Engineer: The target is a nucleoside 2-deoxyribosyltransferase from Atopobiaceae: MSETKPEDVFRGEQCFISGPVTGVENRNKPAFDAVKKWLLYEGAEVAYNPTEDINPDISWEEAMRTCIRVLAEYPFSVLVCLPGSLESSGSTLEQSIAEALDMKIVYLDQSAVDKLKAEVGV

The starting binder is a nanobody: DVQLVESGGGLVQAGGSLGLSCAASGTLSDIGLVGWYRQAPGKQREMVATSIFGGFTAYADSAKGRFTISRDNAKNTVYLQMNSLKPEDTAVYYCNYLDLEKPGDGGLYWGQGTQVTVSS

Co-folded model of the target and the binder:
């Protein structure tokens, strides 16, 4: 994991973690949690994990409204996309907003996320 | 139900230009989101350009100043004009469309992709 990119990609950055939730086992929470821990370890100032804020009982529309509000109100600098983001309507919307906000977009592959999940035990 | 078909890909020399088109089989919503993505060999697909709310456009750093996204809602077509092409722009280019009026993932549509090859 530590071999793939310079450590300062995330150092001091404010990261929003984006990825599929609907239809994924455990709402993909193990992946979101692992990536949050990793980003903070890499020096990110903030690593926002939407699965911590969003009640699984609310509608897709309500969840998206929350994510859009958070993404717009806080000065995020990096969108970190989990595997499956390209098949997720929520993540696709967040990617378009991130580009409009001049954020950097980073795409993680499945093997990287699997290693992170194993390392942090989530 | 929307189908997207990209066209305009091909072989071009470095420094050249190429215009891509993405024709939609149905009406694109004025508030819908459109994007162009690319996938180079051995890499993951990444966004290069997006158009939001029928007017706001934004670009990845690798595309700024060289690529222009536009859309013609009367023709249900999305365009990507690529100028000053470099060998590192070689990729399969995909368009997508997100219909914000459909709940969940059912409003997300992808095209089949068109190959762009930039020779040095």
């Amino acid at each position: 994991m530590s071999e793939t990119k310079p450590e300062d990609v995330f150092r001091g950055e404010q990261c929003f973690i984006s990825g599929p939730v609907t239809g994924v086992e455990n709402r993909n929470k193990p992946a979101f949690d692992a990536v949050k821990k990793w980003l903070l370890y890499e020096g990110a100032e903030v690593a926002y994990n939407p699965t911590e804020d969003i009640n699984p009982d609310i509608s897709w529309e309500e969840a998206m409204r929350t994510c859009i509000r958070v993404l717009a109100e806080y000065p995020f600098s990096v969108l970190v996309c989990l595997p499956g983001s390209l098949e997720s309507s929520g993540s696709t919307l967040e990617q378009s907003i991130a580009e409009a906000l001049d954020m950097k977009i980073v795409y993680l592959d499945q093997s990287a996320v699997d290693k992170l999940k194993a390392e942090v035990g989530v | 139900d929307v189908q997207l078909v990209e066209s305009g890909g091909g072989l071009v020399q470095a420094g050249g230009s190429l215009g891509l088109s993405c024709a939609a089989s149905g009406t694109l919503s004025d508030i819908g989101l459109v994007g162009w993505y690319r996938q180079a060999p051995g890499k993951q697909r990444e966004m290069v350009a997006t158009s939001i709310f029928g007017g706001f456009t934004a670009y990845a750093d690798s595309a700024k100043g060289r690529f222009t996204i536009s859309r013609d809602n009367a023709k249900n077509t999305v365009y990507l004009q690529m100028n000053s092409l470099k060998p590192e722009d070689t990729a399969v280019y995909y368009c997508n469309y997100l219909d914000l009026e459909k709940p969940g993932d059912g409003g997300l549509y992808w095209g089949q992709g068109t190959q762009v090859t930039v020779s040095s």

Where does it sit?

Analyst: Mainly against the target's helical stretch from Leu86 to Ala100 and the strand carrying Tyr107, using its framework, CDR2 and CDR3. Numbering runs sequentially along each chain, not by an antibody scheme. Every structure and outcome here is computed, and none is measured.

Engineer: With the starting design as the incumbent, what does L108T do?

Analyst: It comes out behind in the prediction. The binder's Leu108, in CDR3, rests against the target's Glu87 and Thr92, while the mutant has no reliable placement. Threonine is shorter and more polar, and probably cannot supply the same packing.

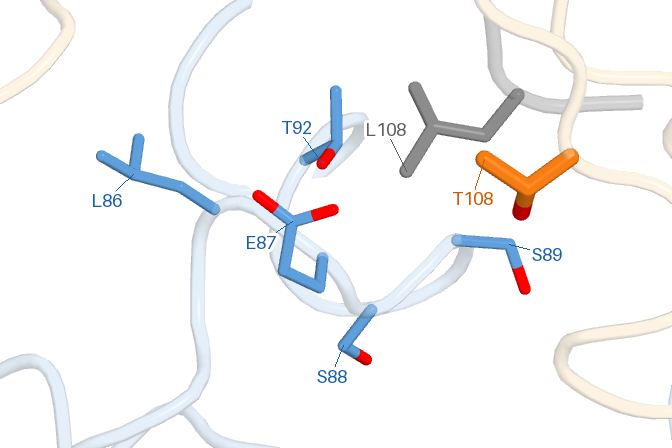
L108T near target Glu87, Ser89 and Thr92, with the old side chain gray, the new one orange and target residues blue. Here and below, any dashes link polar atoms that lie close in one sampled model; the text follows the consensus of the predictions, so the two can differ.

Engineer: And T50Y/I52H, in CDR2?

Analyst: A predicted loss. The binder's Thr50 hydrogen-bonds to the target's Ser96 and packs against it and Glu99, and binder Ile52 also leans on Ser96. The mutant's position is uncertain. Two rings may crowd the helix, but neither mutation can be blamed alone.

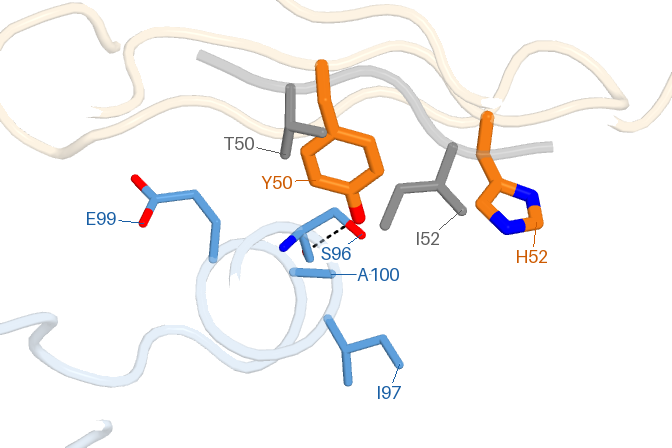
T50Y/I52H beside target Ser96, Glu99 and Ala100.

Engineer: How does A58T fare?

Analyst: It falls behind in the prediction. Ala58 in CDR2 lies against the target's Glu99 and Ala100, and with threonine no dependable arrangement emerges. The space may be too tight for a branched side chain.

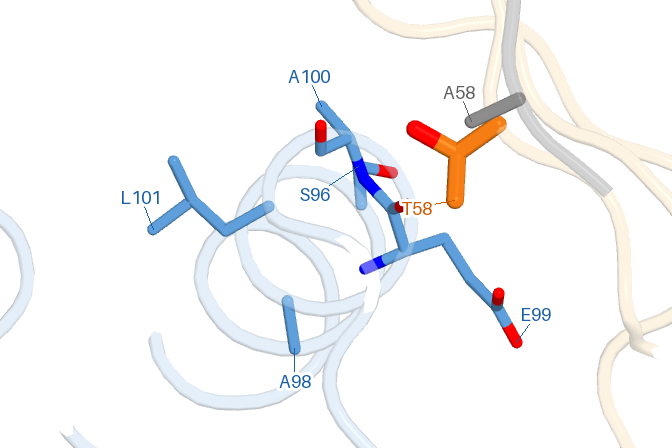
A58T laid onto the earlier design's pose, near target Glu99 and Ala100.

Engineer: What about L33V/K102I?

Analyst: A predicted gain, making this mutant the incumbent. In CDR1, Leu33 packs against the target's Leu93, whereas valine only grazes Leu93 and Ser96. In CDR3, Lys102 brushes the target's Trp60, and isoleucine has no lasting contact. Binder Leu108 adds packing on target Ser89, so the loops may settle better, though the credit cannot be divided between the mutations.

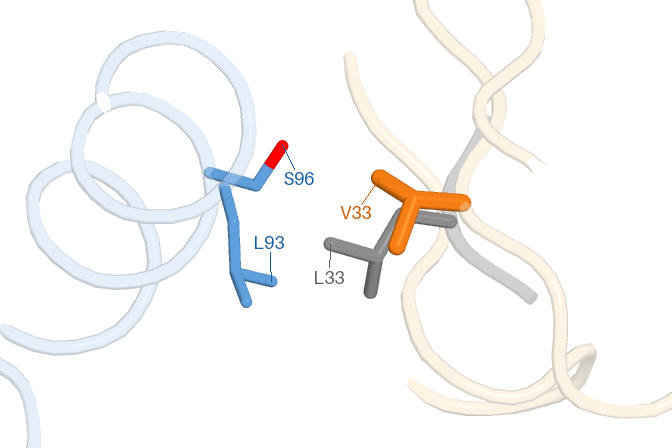
L33V beside target Leu93 and Ser96.

Engineer: What comes of L98T/G104Y, both in CDR3?

Analyst: The pair comes out behind in the prediction. Binder Leu98 packs against target Ser89 and Leu93; threonine keeps Ser89 and hydrogen-bonds to Thr92, but gives up Leu93. Binder Tyr104 retains glycine's backbone hydrogen bond to Ser89 and adds packing on target Thr22 and Trp60. Meanwhile binder Leu108 loses Thr92. The lost packing may outweigh the additions, though either mutation could be responsible.

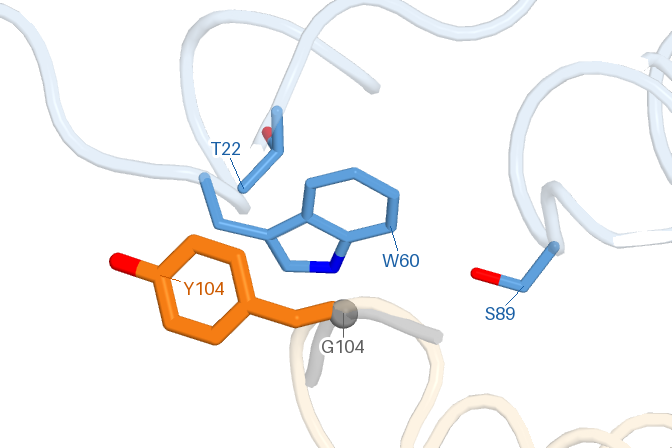
G104Y with target Thr22, Trp60 and Ser89.

Engineer: And Y59A, in CDR2?

Analyst: This one comes out ahead in the prediction and becomes the incumbent. Tyrosine and alanine alike only skim the target's Glu99. Elsewhere, binder Gln44 gains a hydrogen bond to the backbone of target Tyr107, and binder Thr50 picks up packing on Glu99. Any benefit seems indirect, perhaps a small shift in seating.

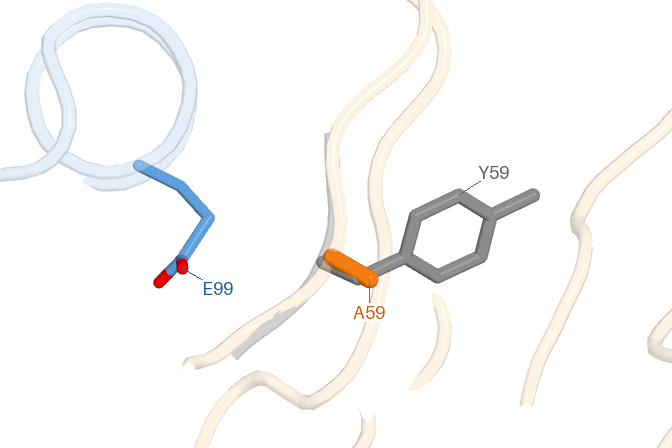
Y59A near target Glu99.

Engineer: What happens with D105G?

Analyst: A predicted gain, so the incumbent now carries it too. Asp105 in CDR3 hydrogen-bonds to the side chain and backbone of the target's Ser89; glycine holds Ser89 through its own backbone. Binder Gly104 switches its backbone hydrogen bond from Ser89 to target Glu61, and binder Pro103 leaves target Trp60. Glycine's flexibility plausibly lets the loop rearrange, and shedding a negative charge may suit this acidic target.

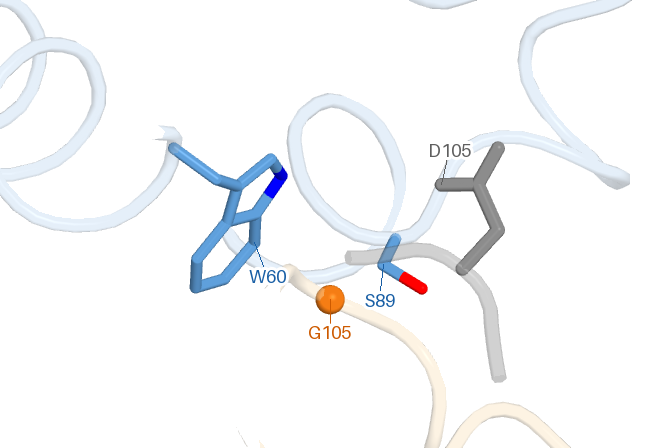
D105G with target Trp60 and Ser89, the old binder laid onto the new pose.

Engineer: How about L108W?

Analyst: A large predicted loss. Binder Leu108 now nestles among the target's Glu87, Ser89 and Thr92, and the tryptophan mutant cannot be placed with confidence. With threonine also losing, the spot seems to need leucine's size and shape.

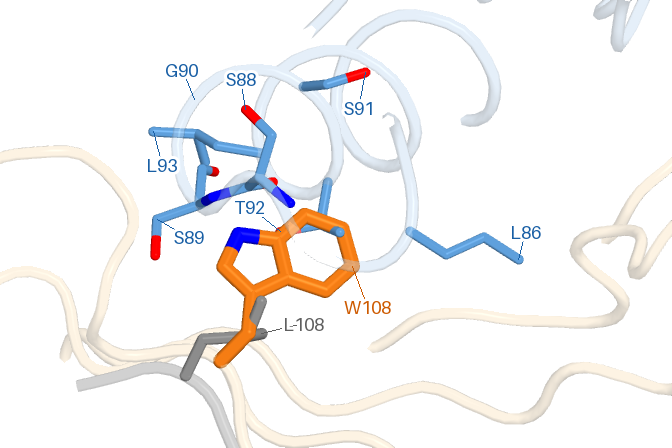
L108W laid onto the earlier design's pose, near target Leu86, Ser89 and Thr92.

Engineer: Does E101D change anything?

Analyst: The prediction is about level, and the incumbent stays. Neither glutamate nor the shorter aspartate at this CDR3 position keeps in touch with the target, and the charge is unchanged.

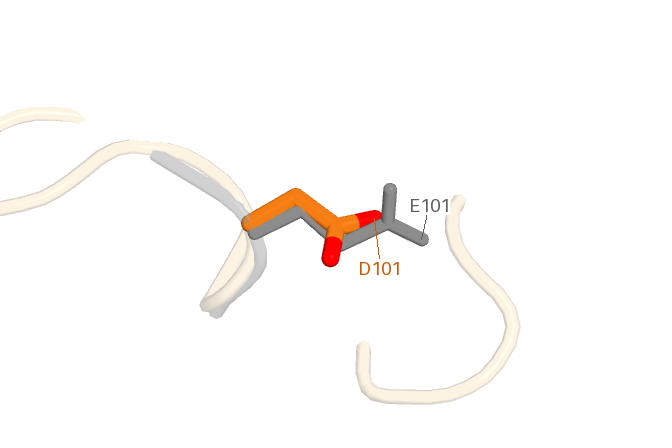
E101D, with no target residue close enough to draw.

Engineer: And G32S, in CDR1?

Analyst: Essentially a predicted tie, so it is not kept. Neither glycine nor serine makes a persistent contact with the target, and the added hydroxyl finds no steady partner there.

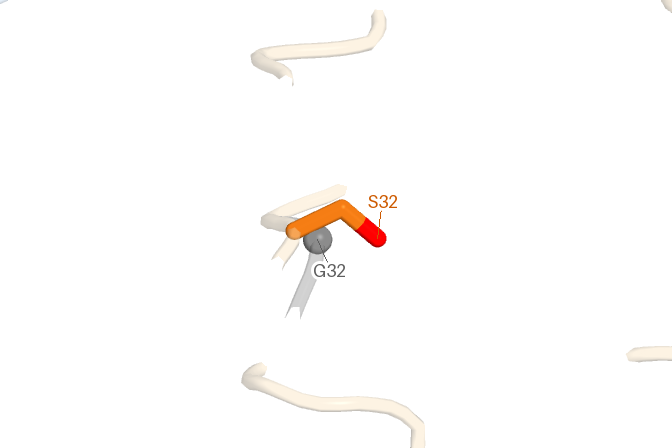
G32S, with no target residue near enough to show.

Engineer: What does F56I/E101D give?

Analyst: No clear predicted change, leaving the incumbent in place. Phe56 in CDR2 has no stable contact, and isoleucine just reaches the target's Ala100. Binder Asp101 again stays uninvolved. Binder Leu108 loses target Ser89, without an evident cost.

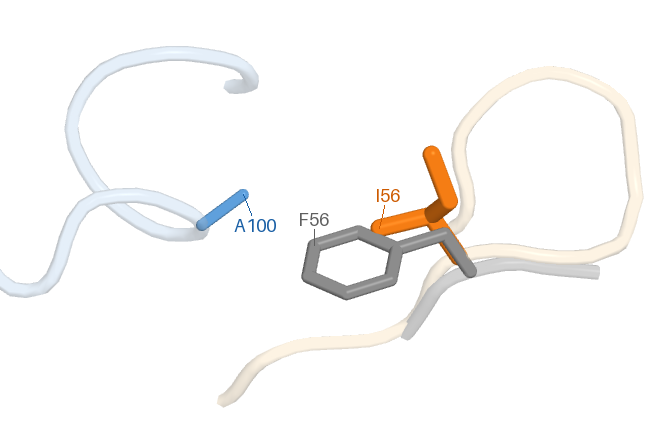
F56I near target Ala100.

Engineer: What about L100F/L108K, in CDR3?

Analyst: It lands far behind in the prediction. Binder Leu100 only lightly meets target Trp60 and Leu93, while Leu108 packs against Glu87, Ser89 and Thr92. The mutant has no trustworthy fit. A charged lysine in leucine's place is a likely cause, given the other losses there, but phenylalanine may contribute.

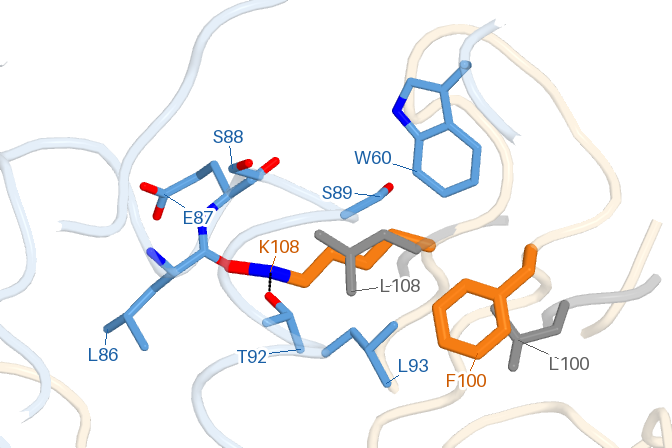
L100F/L108K near target Trp60, Glu87, Ser89, Thr92 and Leu93.

Engineer: How does T50V do?

Analyst: It brings a predicted loss. Valine keeps binder Thr50's packing against the target's Ser96 and Glu99, but cannot hydrogen-bond to Ser96. The two side chains are nearly the same shape, which points to the hydroxyl as the useful feature.

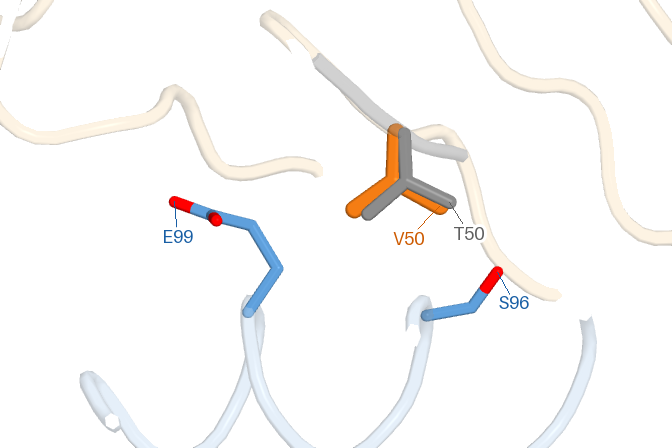
T50V beside target Ser96 and Glu99.

Engineer: And N96R, at the base of CDR3?

Analyst: It draws roughly even in the prediction, and the incumbent holds. Binder Asn96 scarcely meets the target's Thr92. Arginine packs against Thr92 and hydrogen-bonds to its backbone and to target Ser96, while binder Val33 gains packing on Leu93. The contacts do not explain why no gain follows.

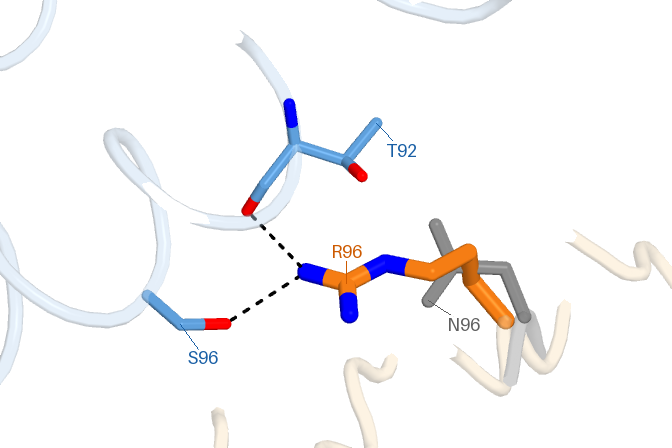
N96R with target Thr92 and Ser96.

Engineer: What is the outcome for A59L/L108G?

Analyst: A large predicted loss, with the binder's placement left unresolved. Binder Ala59 only grazes target Glu99, whereas glycine at 108 removes the whole side chain that packs against Glu87, Ser89 and Thr92. That removal is the likelier cause, though the pair does not isolate it.

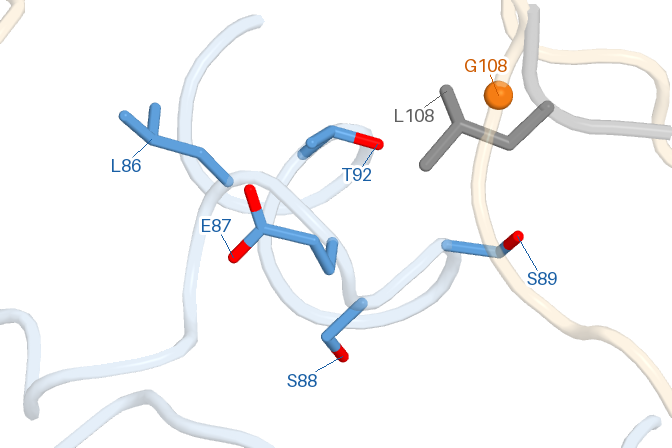
A59L/L108G laid onto the earlier design's pose, showing position 108 near target Glu87, Ser89 and Thr92.

Engineer: And I52Y?

Analyst: The mutant comes out behind in the prediction. Binder Ile52 packs against the target's Ser96, but tyrosine lies against Ala100 instead, and binder Leu108 loses target Ser89. A ring here may sit poorly against the helix, which would also fit the earlier pair containing histidine.

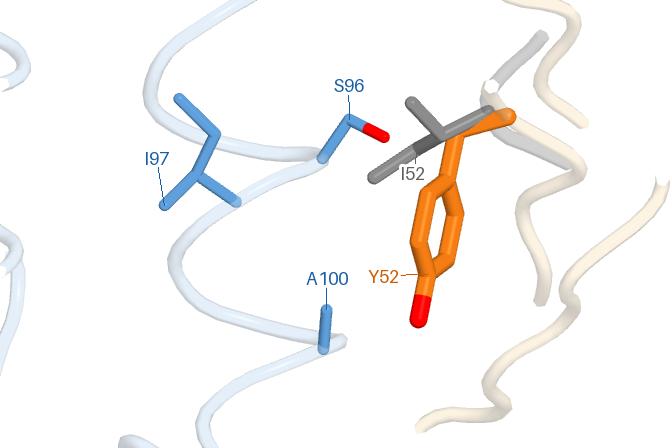
I52Y near target Ser96, Ile97 and Ala100.

Engineer: Which design is best overall?

Analyst: The one carrying L33V/Y59A/K102I/D105G, which comes out far ahead of the start in the prediction, with a confidently modelled interface: DVQLVESGGGLVQAGGSLGLSCAASGTLSDIGVVGWYRQAPGKQREMVATSIFGGFTAAADSAKGRFTISRDNAKNTVYLQMNSLKPEDTAVYYCNYLDLEIPGGGGLYWGQGTQVTVSS

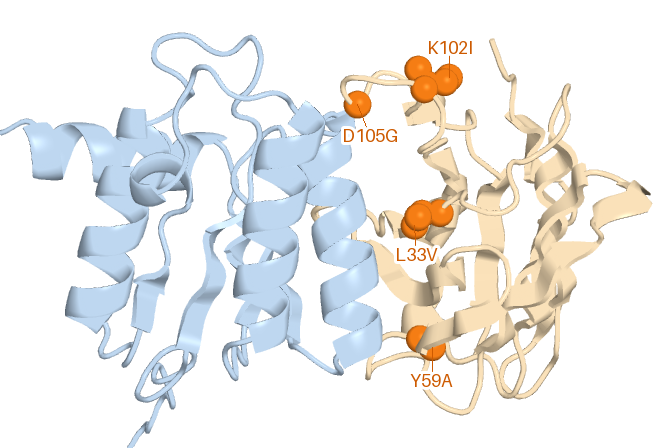
The final complex, target pale blue and binder pale orange, with side chains that differ from the start as orange spheres.

Engineer: So what does this target want from a binder?

Analyst: The predictions favor keeping a broad framework contact, though no mutant tests it directly. Binder Tyr37, Arg45 and Trp110 pack around target Leu86. Binder Met47 lies against target Gln95, Ser96 and Glu99, binder Gln44 and Glu46 meet target Asp109 and Tyr107, and binder Lys64 forms a salt bridge with target Asp102.

In CDR2, they favor compact side chains against the helix: threonine at 50 for its hydrogen bond to target Ser96, isoleucine at 52, and alanine at 58 and 59. In CDR3, they favor leucine at 108 against target Glu87, Ser89 and Thr92, probably leucine at 98 against Leu93, and glycines at 104 and 105 whose backbones reach target Glu61 and Ser89.

They argue against replacing binder Leu108, removing the hydroxyl at 50, or adding bulk at 52 and 58. The changes tried at binder positions 32, 56 and 101 make little difference, and extra contacts alone, as with arginine at 96, do not ensure stronger predicted binding.